# Side-chain chemistry at an antibody interface with BEN domain-containing protein 5

This site on BEN domain-containing protein 5 mixes acidic, basic, amide and aromatic side chains across a largely helical surface. An antibody Fv must cover its nonpolar patches while compensating polar groups for the water they lose.

Target sequence: MDKYILDNGKVHLGSGIWVDEEKWHQLQVTQGDSKYTKNLAVMIWGTDVLKNRSVTGVATKKKKDAVPKPPLSPHKLSIVRECLYDRIAQETVDETEIAQRLSKVNKYICEKIMDINKSCKNEERREAKYNLQ

Starting Fv: VH: QVQLVQSGAEVKKPGASVKVSCKAFGYTFTRYYIHWVRQAPGQGLEWVGWINPENGNTNYAQKFQGRVTMTRDTSISTAYMELSRLRSDDTAVYYCARTHGPYFGLLIWGQGTMVTVSS VL: DIQMTQSPSSVSASVGDRVTIACRASESIGSYLNWYQQRPGKAPQLLIYAAKNLRSGVPSRFSGSGSGTDFTLTINSLQPEDFATYYCQQNSNSPSTFGGGTKLEIK

All structures and outcomes here are computed predictions, with no binding measured. Antibody residues are marked HC (heavy chain) or LC (light chain), and unmarked residues belong to the target. Numbering is sequential along each chain.

## 1. HC p.His100Arg / LC p.Asn53Leu

In this mutant, predicted recognition of the target is far better, and it becomes the working design. In CDR-H3, HC Arg100 replaces a hydrogen bond to Asp86 with a salt bridge, despite lying near positively charged Lys3. In CDR-L2, LC Leu53 trades a hydrogen bond to the Gln28 backbone for packing against Val29 and Gln31. Charge pairing and nonpolar burial may both contribute.

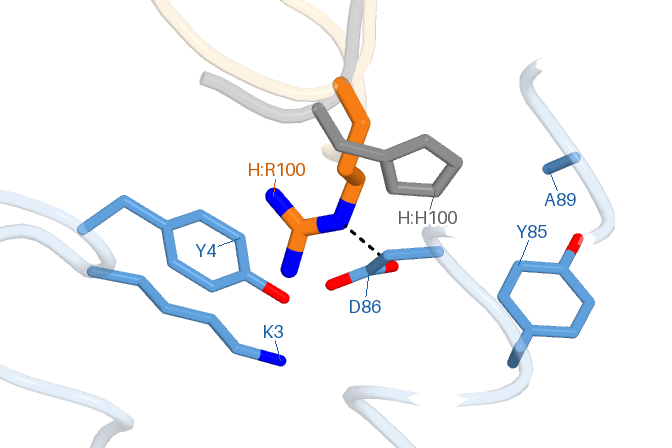
HC p.His100Arg, with the old side chain gray, the new one orange, and target Lys3, Tyr4, Tyr85, Asp86 and Ala89 blue. In every panel, a dashed line is a polar contact in that particular model; the discussion ignores those that don't recur across predictions.

## 2. HC p.Phe104Asn / LC p.Leu54Asp

Following these edits, the Fv is predicted to bind more weakly than the working design, so neither is kept. HC Phe104 in CDR-H3 rests against Tyr4, Asp86 and Gln90, whereas asparagine reaches only Gln90. Its new hydrogen bond there probably cannot replace the ring's broad contact. LC residue 54 only grazes Glu91 in either form.

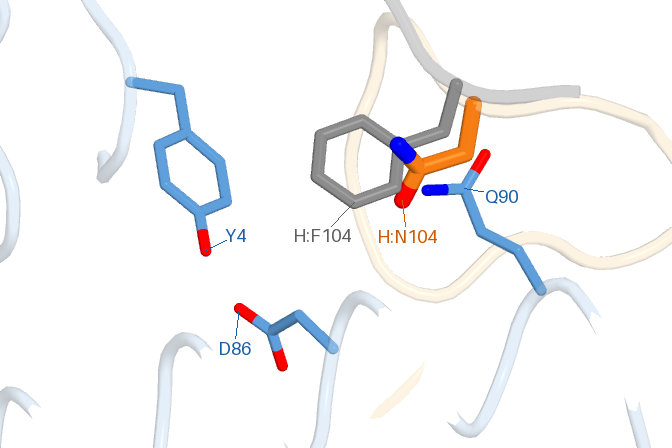
HC p.Phe104Asn beside Tyr4, Asp86 and Gln90.

## 3. HC p.Arg31Met / HC p.Leu107Tyr

With these edits, predicted binding goes down, and the working design stands. HC Met31 in CDR-H1 loses the arginine's contact with Tyr85. HC Tyr107 in CDR-H3 keeps Gln90 but gives up Glu91 and Thr92. The cost could come from the lost arginine or the tyrosine's bulk.

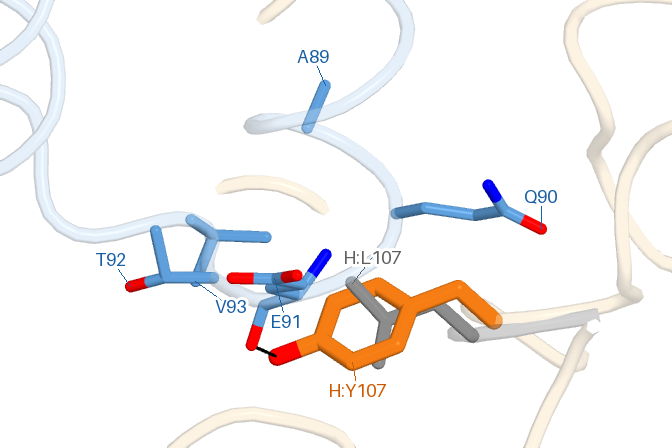
HC p.Leu107Tyr beside Gln90, Glu91 and Thr92.

## 4. LC p.Tyr32Asn / LC p.Ser56Arg

Introducing this pair is expected to lower binding, and it is dropped. In CDR-L1, LC Tyr32 hydrogen-bonds to His25 and lies against His25 and Gln28, while the shorter asparagine scarcely reaches His25. In CDR-L2, LC Arg56 turns a hydrogen bond with Glu97 into a salt bridge, but repulsion from nearby Arg101 may offset it.

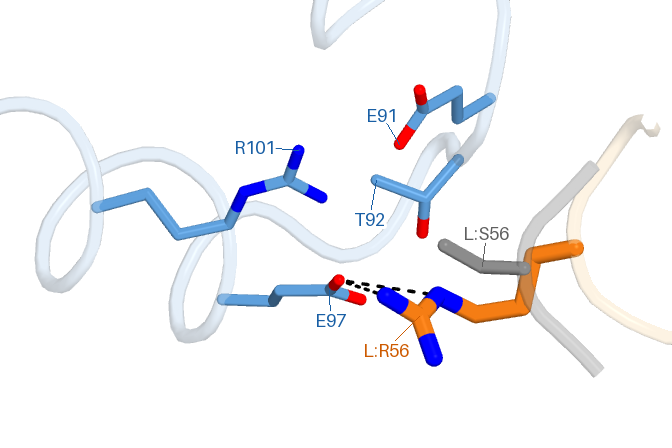
LC p.Ser56Arg beside Glu91, Glu97 and Arg101.

## 5. HC p.Phe104Asn / LC p.Ser31Val

This mutant is modelled as a weaker binder than the working design and is set aside. HC Asn104 again hydrogen-bonds to Gln90 while losing Tyr4 and Asp86. LC Val31 in CDR-L1 adds nonpolar contact with Val29. A second decline with a different partner edit points to the missing phenyl ring.

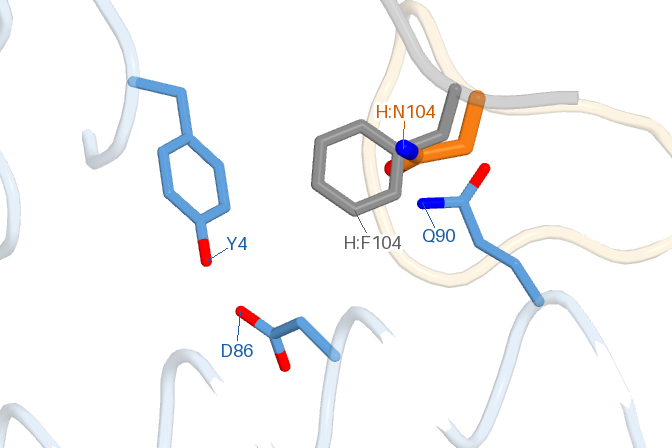
HC p.Phe104Asn with Tyr4, Asp86 and Gln90.

## 6. HC p.Arg100Phe / HC p.Phe104Leu

This mutant loses much of its predicted affinity and is discarded. HC Phe100 contacts Tyr85, Asp86 and Ala89 but has no charge to pair with Asp86. HC Leu104 merely brushes Gln90, suggesting that hydrophobicity without the ring's reach is insufficient.

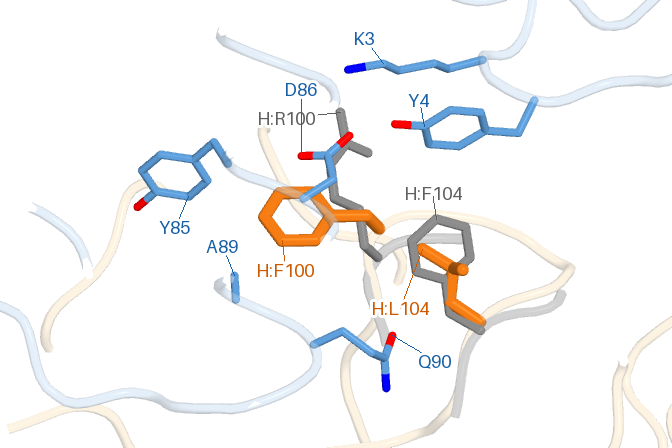
HC p.Arg100Phe / HC p.Phe104Leu among Tyr4, Tyr85, Asp86, Ala89 and Gln90.

## 7. HC p.Asn52His / HC p.Glu54Asn

In this mutant, computed recognition is better, and both CDR-H2 edits join the working design. HC residue 52 only skims Asp2 before and after, and HC Asn54 now does likewise, where glutamate had no steady contact. Elsewhere, HC Arg100 gains Tyr4 and HC Tyr103 gains Trp24. The edited residues' contacts explain little, although removing a negative charge near Asp2 may ease repulsion.

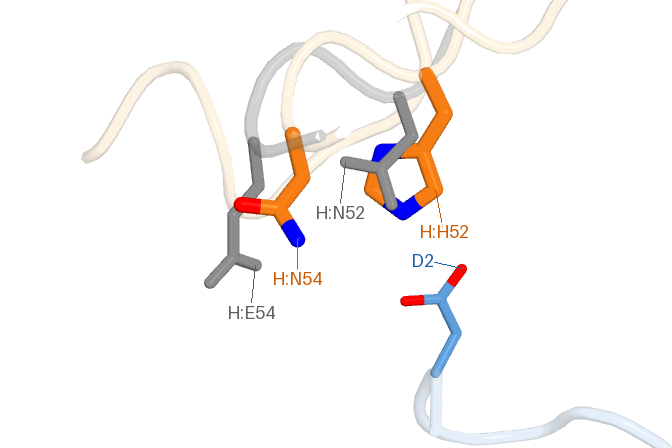
HC p.Asn52His / HC p.Glu54Asn near Asp2.

## 8. HC p.Arg98Ser / HC p.Tyr103Asp

Following these CDR-H3 edits, the Fv is expected to bind more weakly, and neither is retained. HC Tyr103 lies against Tyr4, Trp24 and His25, whereas the small, charged aspartate makes no lasting contact. Losing this aromatic packing is a likely cause. HC Ser98 gives up only a marginal contact with Ala89, though it could alter the loop's shape.

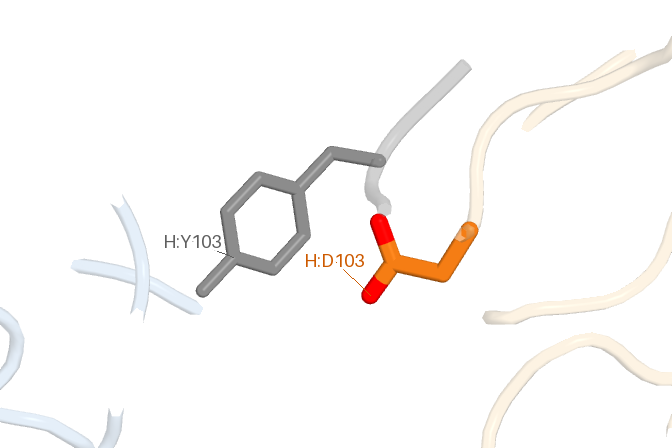
HC p.Tyr103Asp, with the old binder overlaid on the new pose and no target residue near enough to draw.

## 9. HC p.Leu107Val / LC p.Pro95Leu

With these edits, predicted binding goes up, and both are carried forward. HC Val107 keeps only Gln90, as tyrosine did in mutant 3, so its direct contacts do not explain the gain. LC residue 95 in CDR-L3 has no steady target contact in either form. The benefit may be indirect, as new hydrogen bonds link HC His52 to Asp2 and LC Arg55 to the Gln90 backbone, although HC Arg31 loses a salt bridge with Asp86.

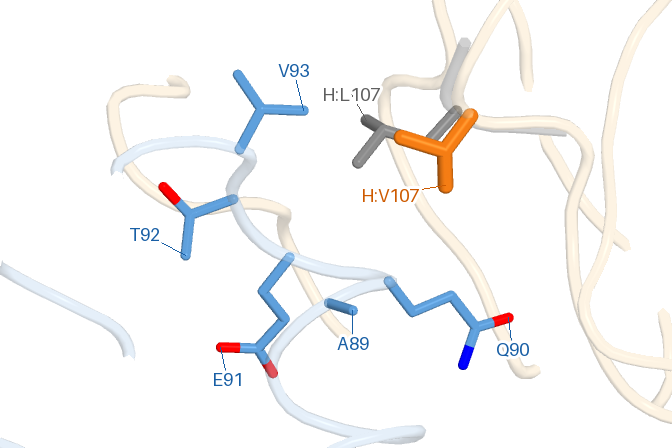
HC p.Leu107Val beside Gln90, Glu91 and Thr92.

## 10. HC p.Arg100Met / LC p.Tyr32Arg

Introducing this pair is predicted to lower binding sharply, leaving the working design unchanged. HC Met100 still touches Asp86 but loses the salt bridge, along with packing against Lys3 and Tyr4. LC Arg32 keeps a hydrogen bond to His25 without the ring's packing. Each replacement apparently does only part of its predecessor's job.

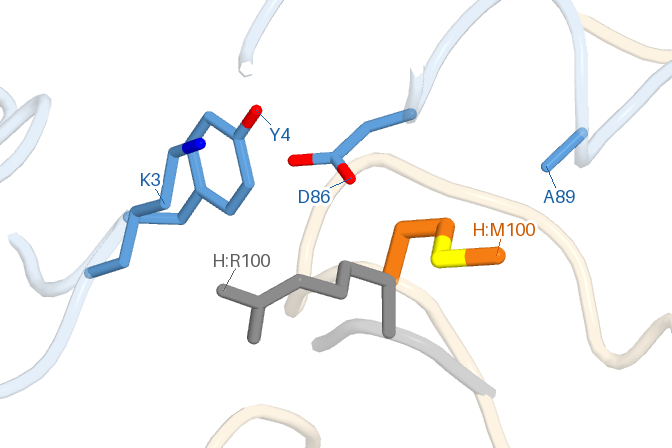
HC p.Arg100Met among Lys3, Tyr4, Asp86 and Ala89.

## 11. LC p.Ser31Tyr / LC p.Arg55Tyr

This mutant is modelled as a far weaker binder and is not kept. LC Tyr31 reaches Glu21, Glu22 and His25, where serine only grazed Val29. In CDR-L2, LC Tyr55 loses the arginine's hydrogen bond to the Gln90 backbone and its contact with Glu91. The pose shifts, and HC His52 and HC Asn55 lose their hydrogen bonds to Asp2, so the new contacts seem to come at the wider interface's expense.

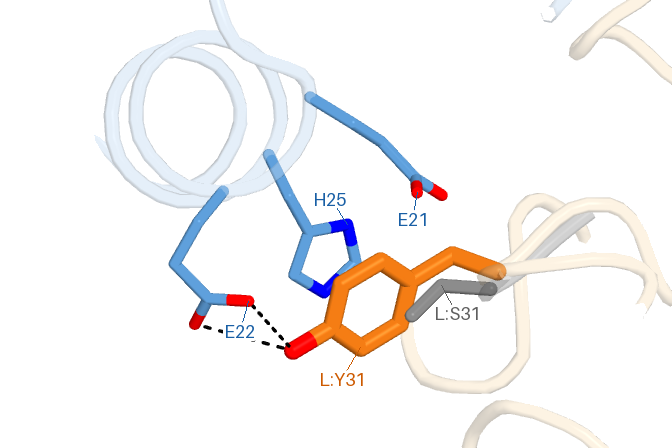
LC p.Ser31Tyr near Glu21, Glu22 and His25, with the old binder overlaid on the new pose.

## 12. LC p.Tyr32Asn / LC p.Leu53Gln

This mutant loses predicted affinity and is dropped. LC Asn32 lets go of His25 and Gln28. LC Gln53 exchanges packing against Val29 and Gln31 for a hydrogen bond to the Val29 backbone. As in mutant 1, this patch may prefer leucine to an amide, though neither comparison isolates that edit.

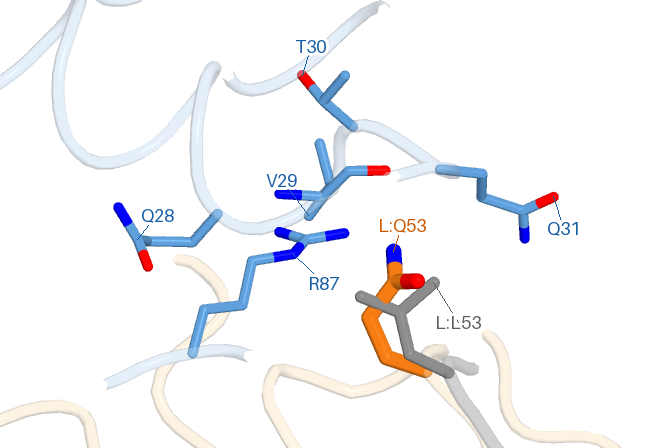
LC p.Leu53Gln beside Gln28, Val29 and Gln31.

## 13. HC p.His52Asn / LC p.Ala50Leu

In this mutant, computed recognition is far poorer, and the working design stands. HC Asn52 retains the hydrogen bond to Asp2 but not the histidine's packing. In CDR-L2, LC Leu50 presses against Gln28, which alanine hardly reached. Its bulk may disturb its neighbours, since LC Tyr49 loses a hydrogen bond to Glu91 and LC Leu53 loses Val29.

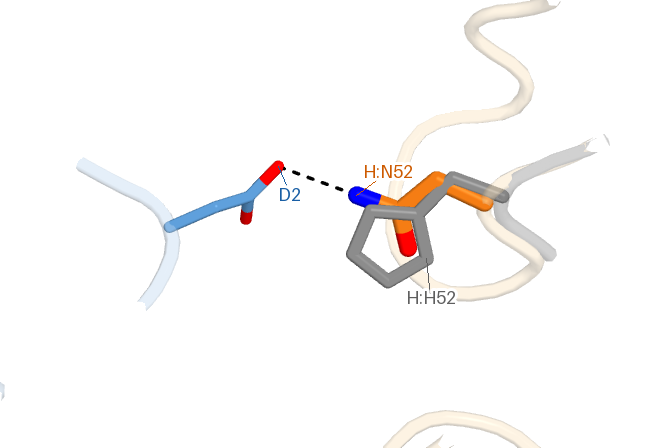
HC p.His52Asn beside Asp2.

## 14. HC p.His52Tyr / LC p.Ser94Lys

This mutant roughly keeps its predicted affinity and does not replace the working design. HC Tyr52 rests against Asp2 without the histidine's hydrogen bond, suggesting that ring packing can suffice. LC residue 94 in CDR-L3 makes no steady contact before or after.

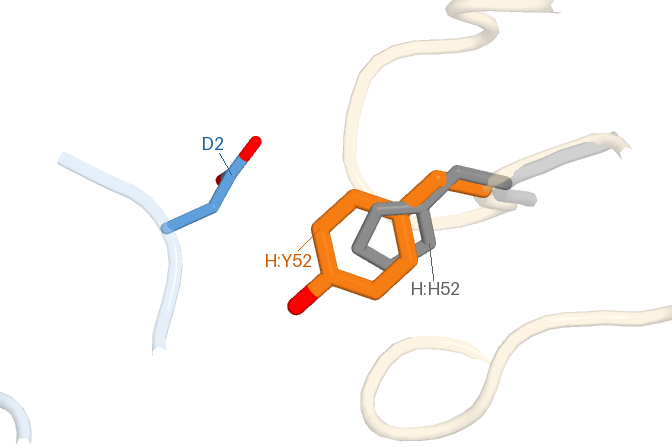
HC p.His52Tyr beside Asp2.

## The final design and what the target wants

Mutant 9 is the best design overall, with far better predicted binding than the starting Fv and a confidently modelled interface. It carries HC p.Asn52His / p.Glu54Asn / p.His100Arg / p.Leu107Val and LC p.Asn53Leu / p.Pro95Leu.

Final Fv: VH: QVQLVQSGAEVKKPGASVKVSCKAFGYTFTRYYIHWVRQAPGQGLEWVGWIHPNNGNTNYAQKFQGRVTMTRDTSISTAYMELSRLRSDDTAVYYCARTRGPYFGLVIWGQGTMVTVSS VL: DIQMTQSPSSVSASVGDRVTIACRASESIGSYLNWYQQRPGKAPQLLIYAAKLLRSGVPSRFSGSGSGTDFTLTINSLQPEDFATYYCQQNSNSLSTFGGGTKLEIK

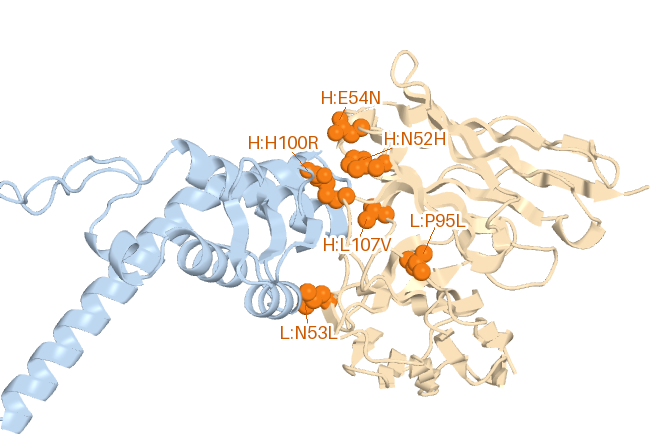
The final complex, with the target pale blue, the binder pale orange and side chains that differ from the start as orange spheres.

Because all edits come in pairs, preferences at single positions are inferred. In the heavy chain, the predictions favor a positive HC Arg100 against Asp86, and aromatic rings at HC 103 for Trp24 and His25 and at HC 104 for Tyr4, Asp86 and Gln90. They also favor a compact valine at HC 107 and, near Asp2, a ring at HC 52 with a neutral HC 54. In the light chain, they favor LC Tyr32 against His25 and Gln28, nonpolar LC Leu53 against Val29, and LC Arg55 at Gln90 and Glu91.

The predictions disfavor trading broad packing for an isolated hydrogen bond, removing the charge at HC 100, and possibly adding bulk at LC 31 or LC 50 or positive charge near Arg101.